Scientist: An arginine in a loop of the target meets an aspartate from the binder at this site on Parabacteroides distasonis adenylate kinase.

The target sequence is: MLNVVIFGAPGSGKGTQSELIIKEYGLDHISTGDVLRGEMKAETELGKIAKDYIEKGQLVPDELIVDMLANVLDSKKPAKGVIFDGFPRTIPQAKALKKMLNERGTDVSVMLNLQVEEEELIKRLLERGKVSGRSDDNLETIKSRLDVYHTQTAPLADYYVGEGKHVAIKGMGTIEEIFGRIKEAVNNVK

The starting 63-residue minibinder is: RPFSLSKWEISRIITELKPFPEFYEFMMFMEDLYEVESLYDLNSWGQRILFKYYQRMMALANQ

In silico complex, binder last:
Amino acid sequence: MLNVVIFGAPGSGKGTQSELIIKEYGLDHISTGDVLRGEMKAETELGKIAKDYIEKGQLVPDELIVDMLANVLDSKKPAKGVIFDGFPRTIPQAKALKKMLNERGTDVSVMLNLQVEEEELIKRLLERGKVSGRSDDNLETIKSRLDVYHTQTAPLADYYVGEGKHVAIKGMGTIEEIFGRIKEAVNNVK
Amino acid sequence: RPFSLSKWEISRIITELKPFPEFYEFMMFMEDLYEVESLYDLNSWGQRILFKYYQRMMALANQ
Repeated sequence: MLNVVIFGAPGSGKGTQSELIIKEYGLDHISTGDVLRGEMKAETELGKIAKDYIEKGQLVPDELIVDMLANVLDSKKPAKGVIFDGFPRTIPQAKALKKMLNERGTDVSVMLNLQVEEEELIKRLLERGKVSGRSDDNLETIKSRLDVYHTQTAPLADYYVGEGKHVAIKGMGTIEEIFGRIKEAVNNVK
Repeated sequence: RPFSLSKWEISRIITELKPFPEFYEFMMFMEDLYEVESLYDLNSWGQRILFKYYQRMMALANQ
């Protein structure tokens, strides 16, 4: 089973690269957003609990998200593996993911850390703001979002380095150049 | 009638929430959940949730 965790800051092109990985390796895509929306729309037991948290303006607890992801994995029965998008975001989530996969006879194969220079990320996100007509507050907000992203992901990168699974991917260049680096990293762990 | 926040109201909410580091985690969560690149792009339901979060955070700040 090829199980990929992909990280990328806002504006990094993570979504584009994830679509290419899915197509190239035939992976099932598991997104926390899709799972949450699906569970809440279907009014499952887990979806009702999650909806209650969200409607109170609260983040959904880690364990609930892991339970939903586990249910999707069991339902899909992926033949080739999975790409996890938007999860994990904390060390407890990473440990819960490992436990859930180990219970199913597998593990995270690689954590792809898509790295783009901060000035380039800011440029990309500001250009999106200009199209939408947003003000100078968007620059300060962009910098704060990137700071939170880096602060939250640094411990996760260290966690996966400690497991020998972290691969830094240079996220500068064409879409094809970046994907070439991703393919090299993934083929080394298949 | 659908719940709605003007662009000015969203800007004000974001400005008042910026001092709370957990706000940026909530922001990124909402953007992922609603598949938007900005809180300004939330639909009516997402705007209601943003406003509920705002009310909750302001109430906590007054404690």

Colleague: The structures and outcomes here are all model predictions, untested by experiment. Each candidate is compared with the parent sequence, the best design so far, and its mutations carry forward only if it ranks higher.

Scientist: Does binding rise after Y53→H, in the binder's third helix?

Colleague: Yes, predicted binding rises greatly, and this becomes the parent sequence. Tyrosine rests against target G57, while histidine keeps that contact and adds a hydrogen bond to its backbone. The smaller ring may fit this loop better, and the bond may help.

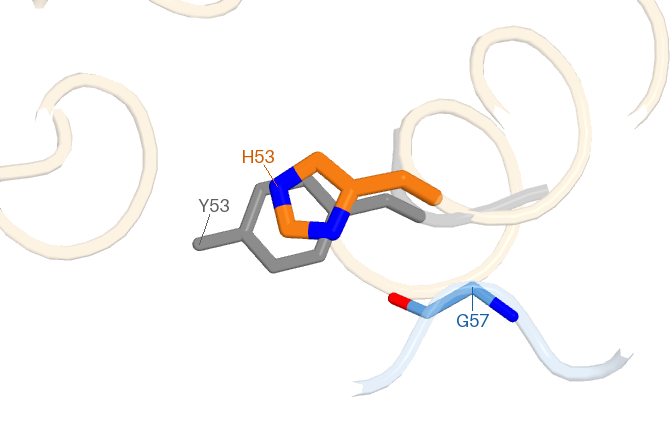
Y53→H beside target G57, with the old side chain gray, the new one orange and the target blue. Here and below, any dashes link polar atoms that lie close in one sampled model; the discussion ignores those that don't recur across predictions.

Scientist: Where does E31→M/D32→E/H53→F stand against the parent sequence?

Colleague: About level in the predictions, so it isn't kept. In the binder's second helix, methionine loses the salt bridge to target R145 but removes a negative charge near target D136. Glutamate at 32 preserves the bridge to target R89, which binder E25 now also reaches. Phenylalanine loses the hydrogen bond to target G57. Gains and losses may cancel.

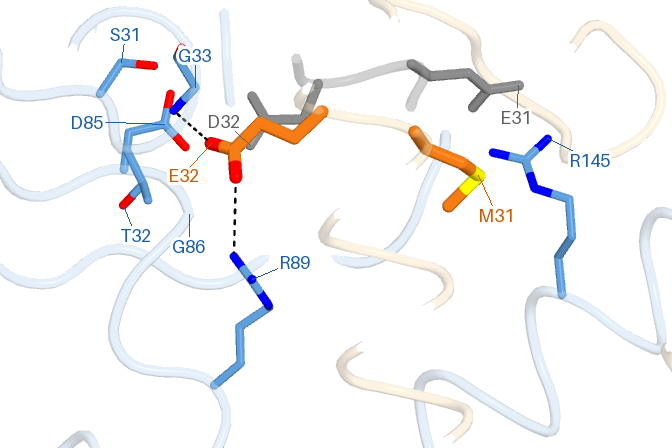
D32→E and E31→M near target T32, G33, R89 and R145.

Scientist: Would you expect Y40→Q, in the binder's loop, to loosen its hold?

Colleague: No, the predicted hold is about the same, and the parent sequence stays. Tyrosine hydrogen-bonds to target S135 and lies against D136, whereas glutamine only grazes S135. A new hydrogen bond from binder Y24 to target S144 may compensate.

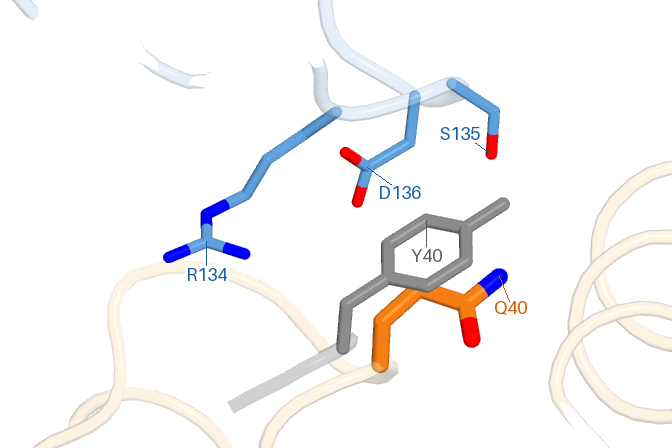
Y40→Q beside target R134, S135 and D136.

Scientist: Does M28→Q/E31→D/D32→N strengthen or weaken the complex?

Colleague: It weakens the modelled complex, and the binder shifts. Glutamine still touches target V148, but the salt bridges from 31 and 32 to target R145 and R89 disappear, with asparagine bonding to target Q152 instead. Lost charge pairing is a plausible cause, though no mutation is isolated.

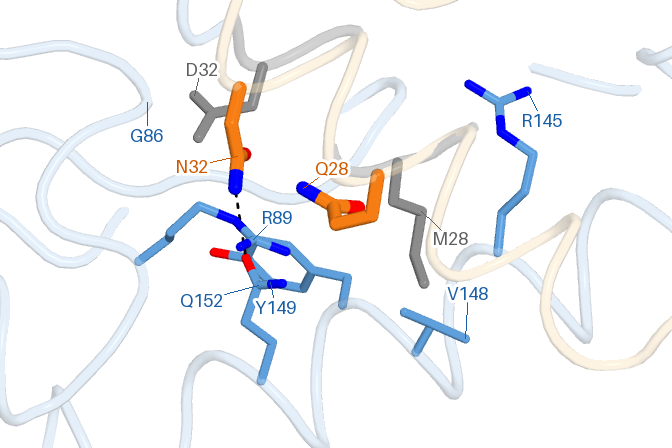
D32→N and M28→Q near target G86, R89, V148 and Q152, with the old binder laid onto the new pose.

Scientist: Does F26→Q, in the second helix, leave binding unchanged?

Colleague: No, predicted binding goes down. Phenylalanine lies against target G57, while glutamine meets target L59. A polar amide probably suits this partly hydrophobic loop less well than an aromatic ring.

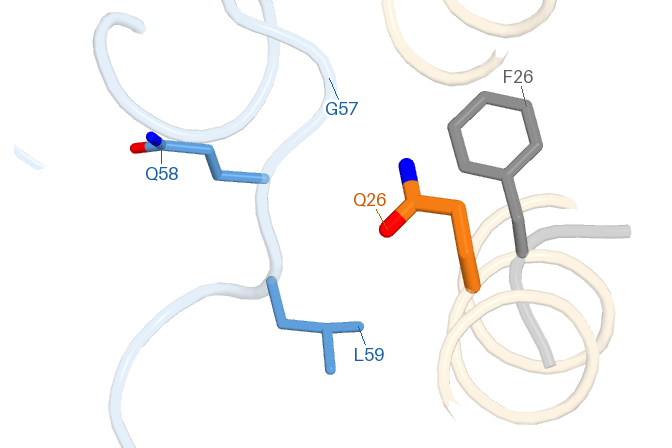
F26→Q beside target G57, Q58 and L59.

Scientist: Does binding rise after E31→G/L33→K/K52→Q?

Colleague: No, it is predicted to fall sharply, and the binder cannot be placed reliably. In the parent sequence, E31 pairs with target R145, L33 nestles against target L36 and I54, and K52 makes little contact. A charge in that hydrophobic patch could hurt, as could a flexible glycine within the helix.

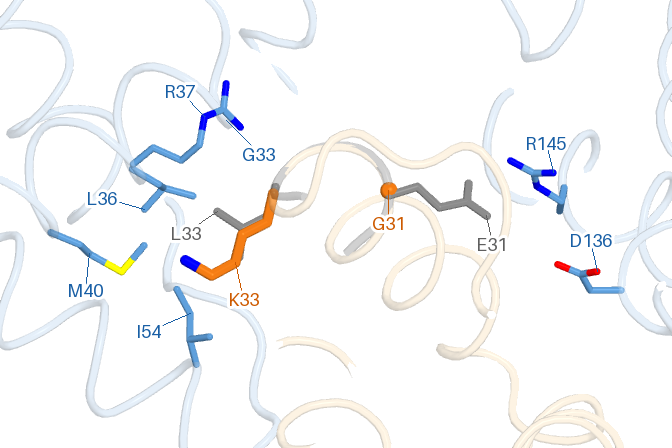
L33→K and E31→G laid onto the earlier pose, near target L36, I54 and R145.

Scientist: Where does I14→K/F26→L/D32→G stand?

Colleague: Far behind the parent sequence in predicted binding, with no dependable bound arrangement. Binder I14 has no lasting target contact, and F26 touches target G57. Glycine at 32 removes the carboxylate that engages target R89 and the G33 backbone, a likely cost, although the other mutations may contribute.

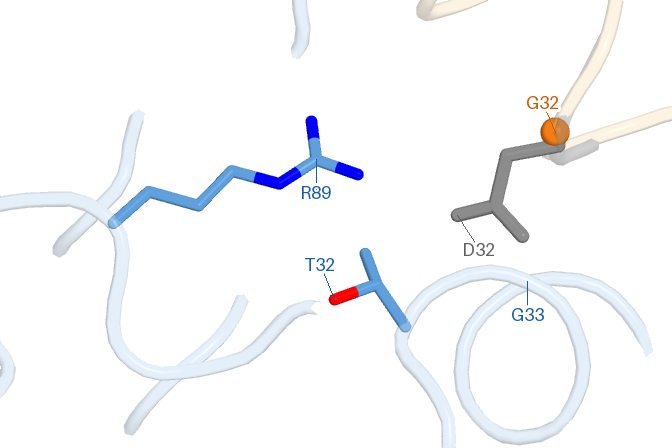
D32→G laid onto the earlier pose, near target T32, G33 and R89.

Scientist: Would you expect I14→L/F29→Y/R56→P to loosen the hold?

Colleague: Yes, the predicted hold loosens greatly. Binder F29 sits among target L36, I54, L59 and V60. Tyrosine there leaves I54 and hydrogen-bonds to target R89, while binder D32 loses its bond to target G33. Leucine at 14 merely brushes target T141. Proline gives up contact with target Q58 and may distort the third helix, so the tyrosine cannot be singled out.

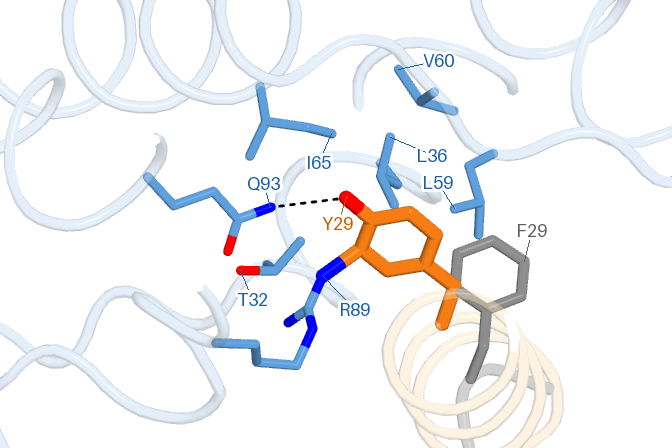
F29→Y among target T32, L36, L59, V60 and R89.

Scientist: Does E37→D, in the binder's loop, strengthen or weaken the complex?

Colleague: Neither, by prediction, so glutamate stays. It only skims target R128 here, while the aspartate variant makes a backbone hydrogen bond with target R145. Retaining a negative charge near these arginines may matter more than side-chain length.

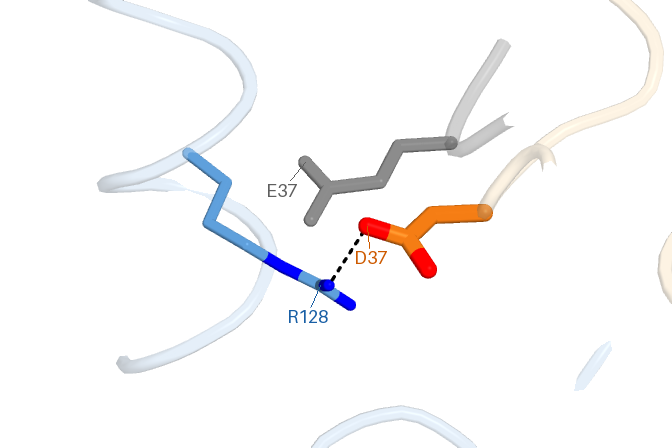
E37→D beside target R128.

Scientist: Does W8→K/M27→Q/Y34→G leave binding unchanged?

Colleague: No, predicted binding goes up, and all three mutations enter the parent sequence. Position 8 stays clear of the target, 27 loses contact with target R145, and 34 loses a faint touch on target R37. Elsewhere, binder Y24 reaches target Y149, binder W45 reaches target I54, and binder D32 hydrogen-bonds to target T32. The benefit may therefore be indirect.

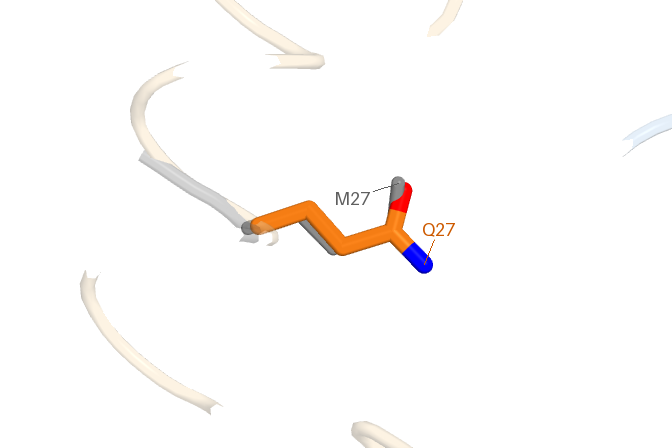
M27→Q, with the old binder laid onto the new pose and no target residue close enough to draw.

Scientist: Does binding rise after Y24→A/Q27→M/W45→N?

Colleague: No, computed binding falls. Alanine keeps target V148 but loses Y149 and Q152, and asparagine gives up tryptophan's contacts with target M40, I54 and E55. Neither residue at 27 makes a stable contact. The binder also shifts, breaking its D32 hydrogen bonds to target T32 and G33, which may be part of the cost.

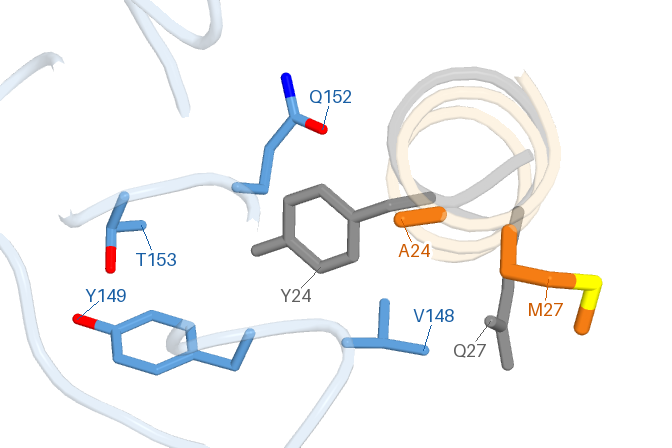
Y24→A and Q27→M near target V148, Y149 and Q152.

Scientist: Where does the candidate with K52→G stand?

Colleague: Behind the parent sequence in predicted binding. Lysine only brushes target E55, K56 and G57, and glycine brushes just G57, so direct contacts explain little. Glycine may make the third helix less stable, and nearby binder R56 does lose contact with target G57.

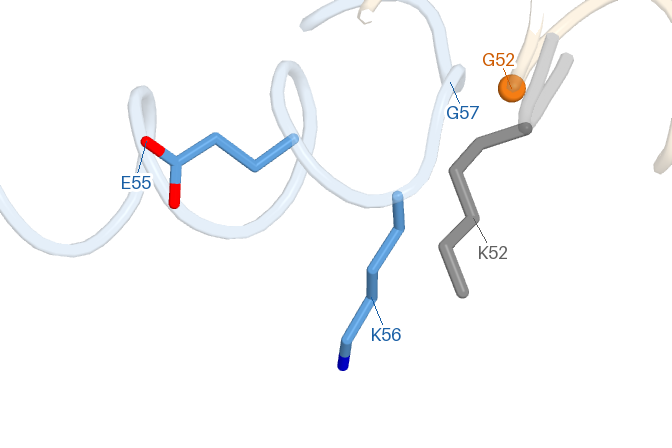
K52→G beside target E55, K56 and G57.

Scientist: Would you expect D32→L/S38→R/R56→W to loosen the hold?

Colleague: Yes, it is predicted to loosen greatly, with no trustworthy placement of the binder. Leucine cannot reproduce aspartate's side-chain bonds to target T32, G33 and R89. Bulkier residues also replace the serine bonded to target D136 and the arginine lying on target G57 and Q58. Any of these could contribute.

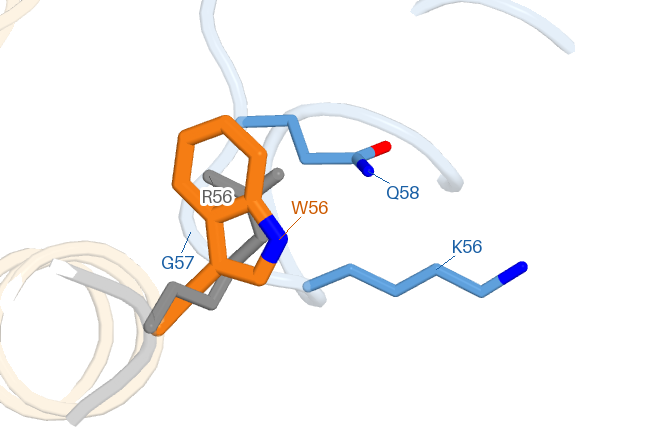
R56→W laid onto the earlier pose, beside target K56, G57 and Q58.

Scientist: Does Y24→P/G34→Y/W45→N strengthen or weaken the complex?

Colleague: It strengthens the modelled complex and becomes the parent sequence. Proline keeps target Q152 but loses V148 and Y149, position 34 remains without a lasting contact, and asparagine only grazes target E55. Meanwhile, binder E25 gains a backbone hydrogen bond with target Q152, and binder M28 settles against the same residue. Proline early in the second helix might favor that arrangement, but its effect isn't isolated.

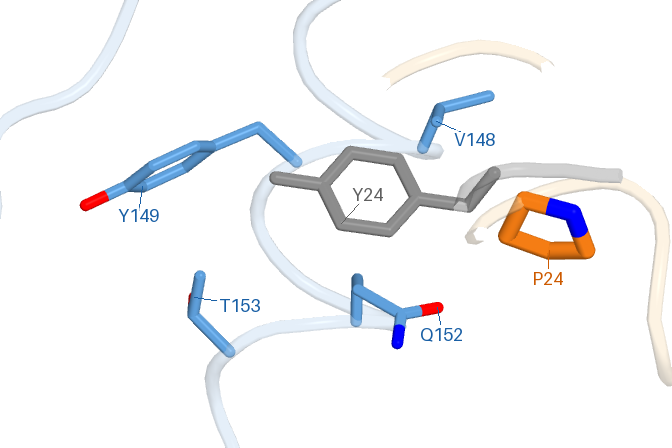
Y24→P near target V148, Y149 and Q152.

Scientist: Does L33→D/Y34→F/N43→S leave binding unchanged?

Colleague: No, predicted binding drops steeply. Leucine rests on target I54 and makes a backbone hydrogen bond with target R37, whereas aspartate scarcely reaches either. Positions 34 and 43 have no lasting target contact before or after, so a charge beside the hydrophobic patch is the likeliest cause, though unproven.

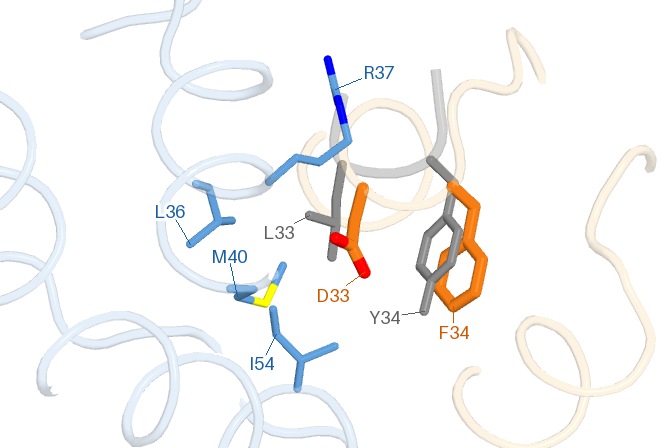
L33→D and Y34→F near target L36, R37, M40 and I54.

Scientist: Does binding rise after F26→V/E37→D/R48→A?

Colleague: No, it is predicted to fall. Valine still touches target L59. In this parent sequence, E37 forms salt bridges with target R128 and R134, and the shorter aspartate keeps only the backbone bond with target R145. Alanine also removes a bridge to target E55. Together, those losses could explain the decline.

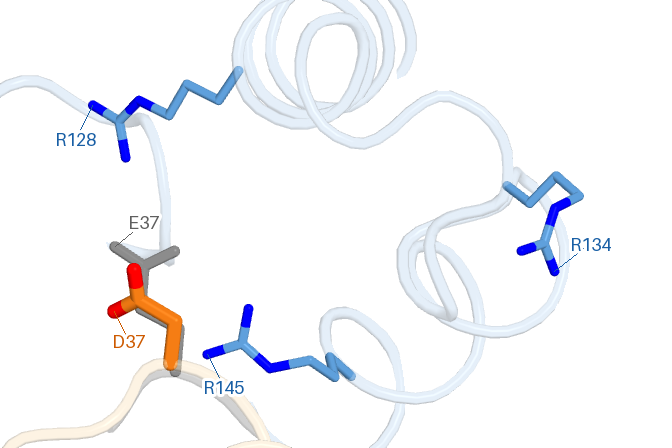
E37→D among target R128, R134 and R145.

Scientist: Where does E35→Y/E37→Y/Y40→K stand?

Colleague: Far behind in predicted binding, and the bound position becomes uncertain. The binder's loop loses the glutamates that pair with target R37, R128 and R134, while lysine replaces the tyrosine against target D136. A more positive loop probably suits this arginine-rich surface poorly.

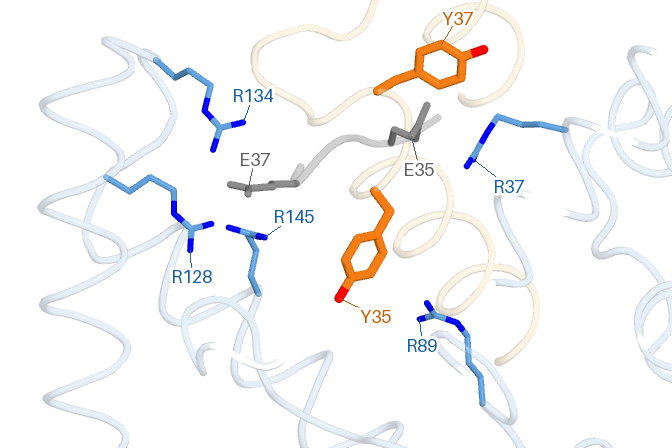
E37→Y and E35→Y laid onto the earlier pose, near target R37, R128, R134 and R145.

Scientist: Would you expect M28→T/R48→K/K52→E to loosen the hold?

Colleague: Yes, the computed hold loosens greatly. Threonine keeps methionine's contacts with target R89 and Q152 and adds a hydrogen bond to Q152, but binder E25 and D32 lose their bonds to target Q152 and T32. Lysine at 48 loses the bridge to target E55, and glutamate at 52, though hardly in contact, may repel that same residue. The cost may be shared.

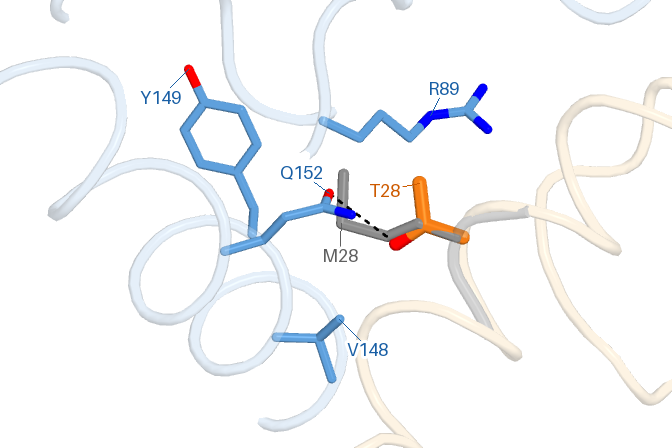
M28→T near target R89, V148, Y149 and Q152.

Scientist: Which candidate ranks highest overall?

Colleague: The one carrying W8→K/Y24→P/M27→Q/W45→N/Y53→H relative to the start, with tyrosine restored at 34. Its predicted binding is far better than the starting design's, and its interface is modelled with confidence.

Its sequence is: RPFSLSKKEISRIITELKPFPEFPEFQMFMEDLYEVESLYDLNSNGQRILFKHYQRMMALANQ

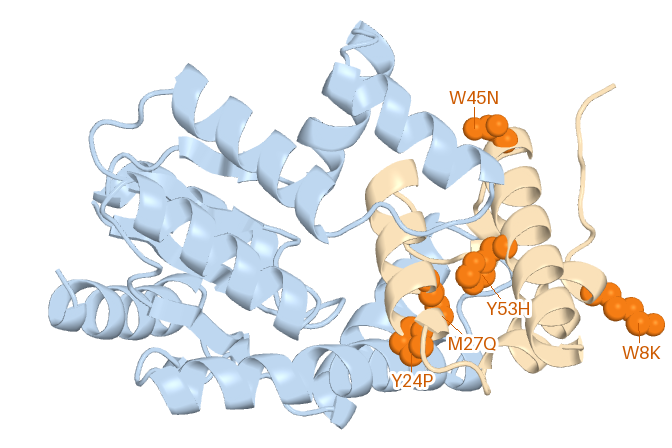
The final complex, with the target pale blue, the binder pale orange and side chains that differ from the start as orange spheres.

Scientist: What does this target want from a binder?

Colleague: The predictions favor a second helix that combines an acid with hydrophobic neighbors. Binder position 32 needs a carboxylate for target R89, with aspartate also bonding to target T32 and G33. Binder F26, F29 and L33 cover the target patch formed by L36, I54, L59 and V60, while binder P24, E25 and M28 gather around target Q152.

They also favor an acidic binder loop, with E35, E37 and D41 facing target R37, R128 and R134. In the third helix, binder R48 pairs with target E55, and histidine in place of tyrosine at 53, against target G57, is the clearest single gain.

The predictions argue against glutamine at binder position 26 and glycine at 52. Less certainly, because these mutations come in groups, they argue against a charge at 33, proline at 56, and removing the acids at 32, 35 and 37.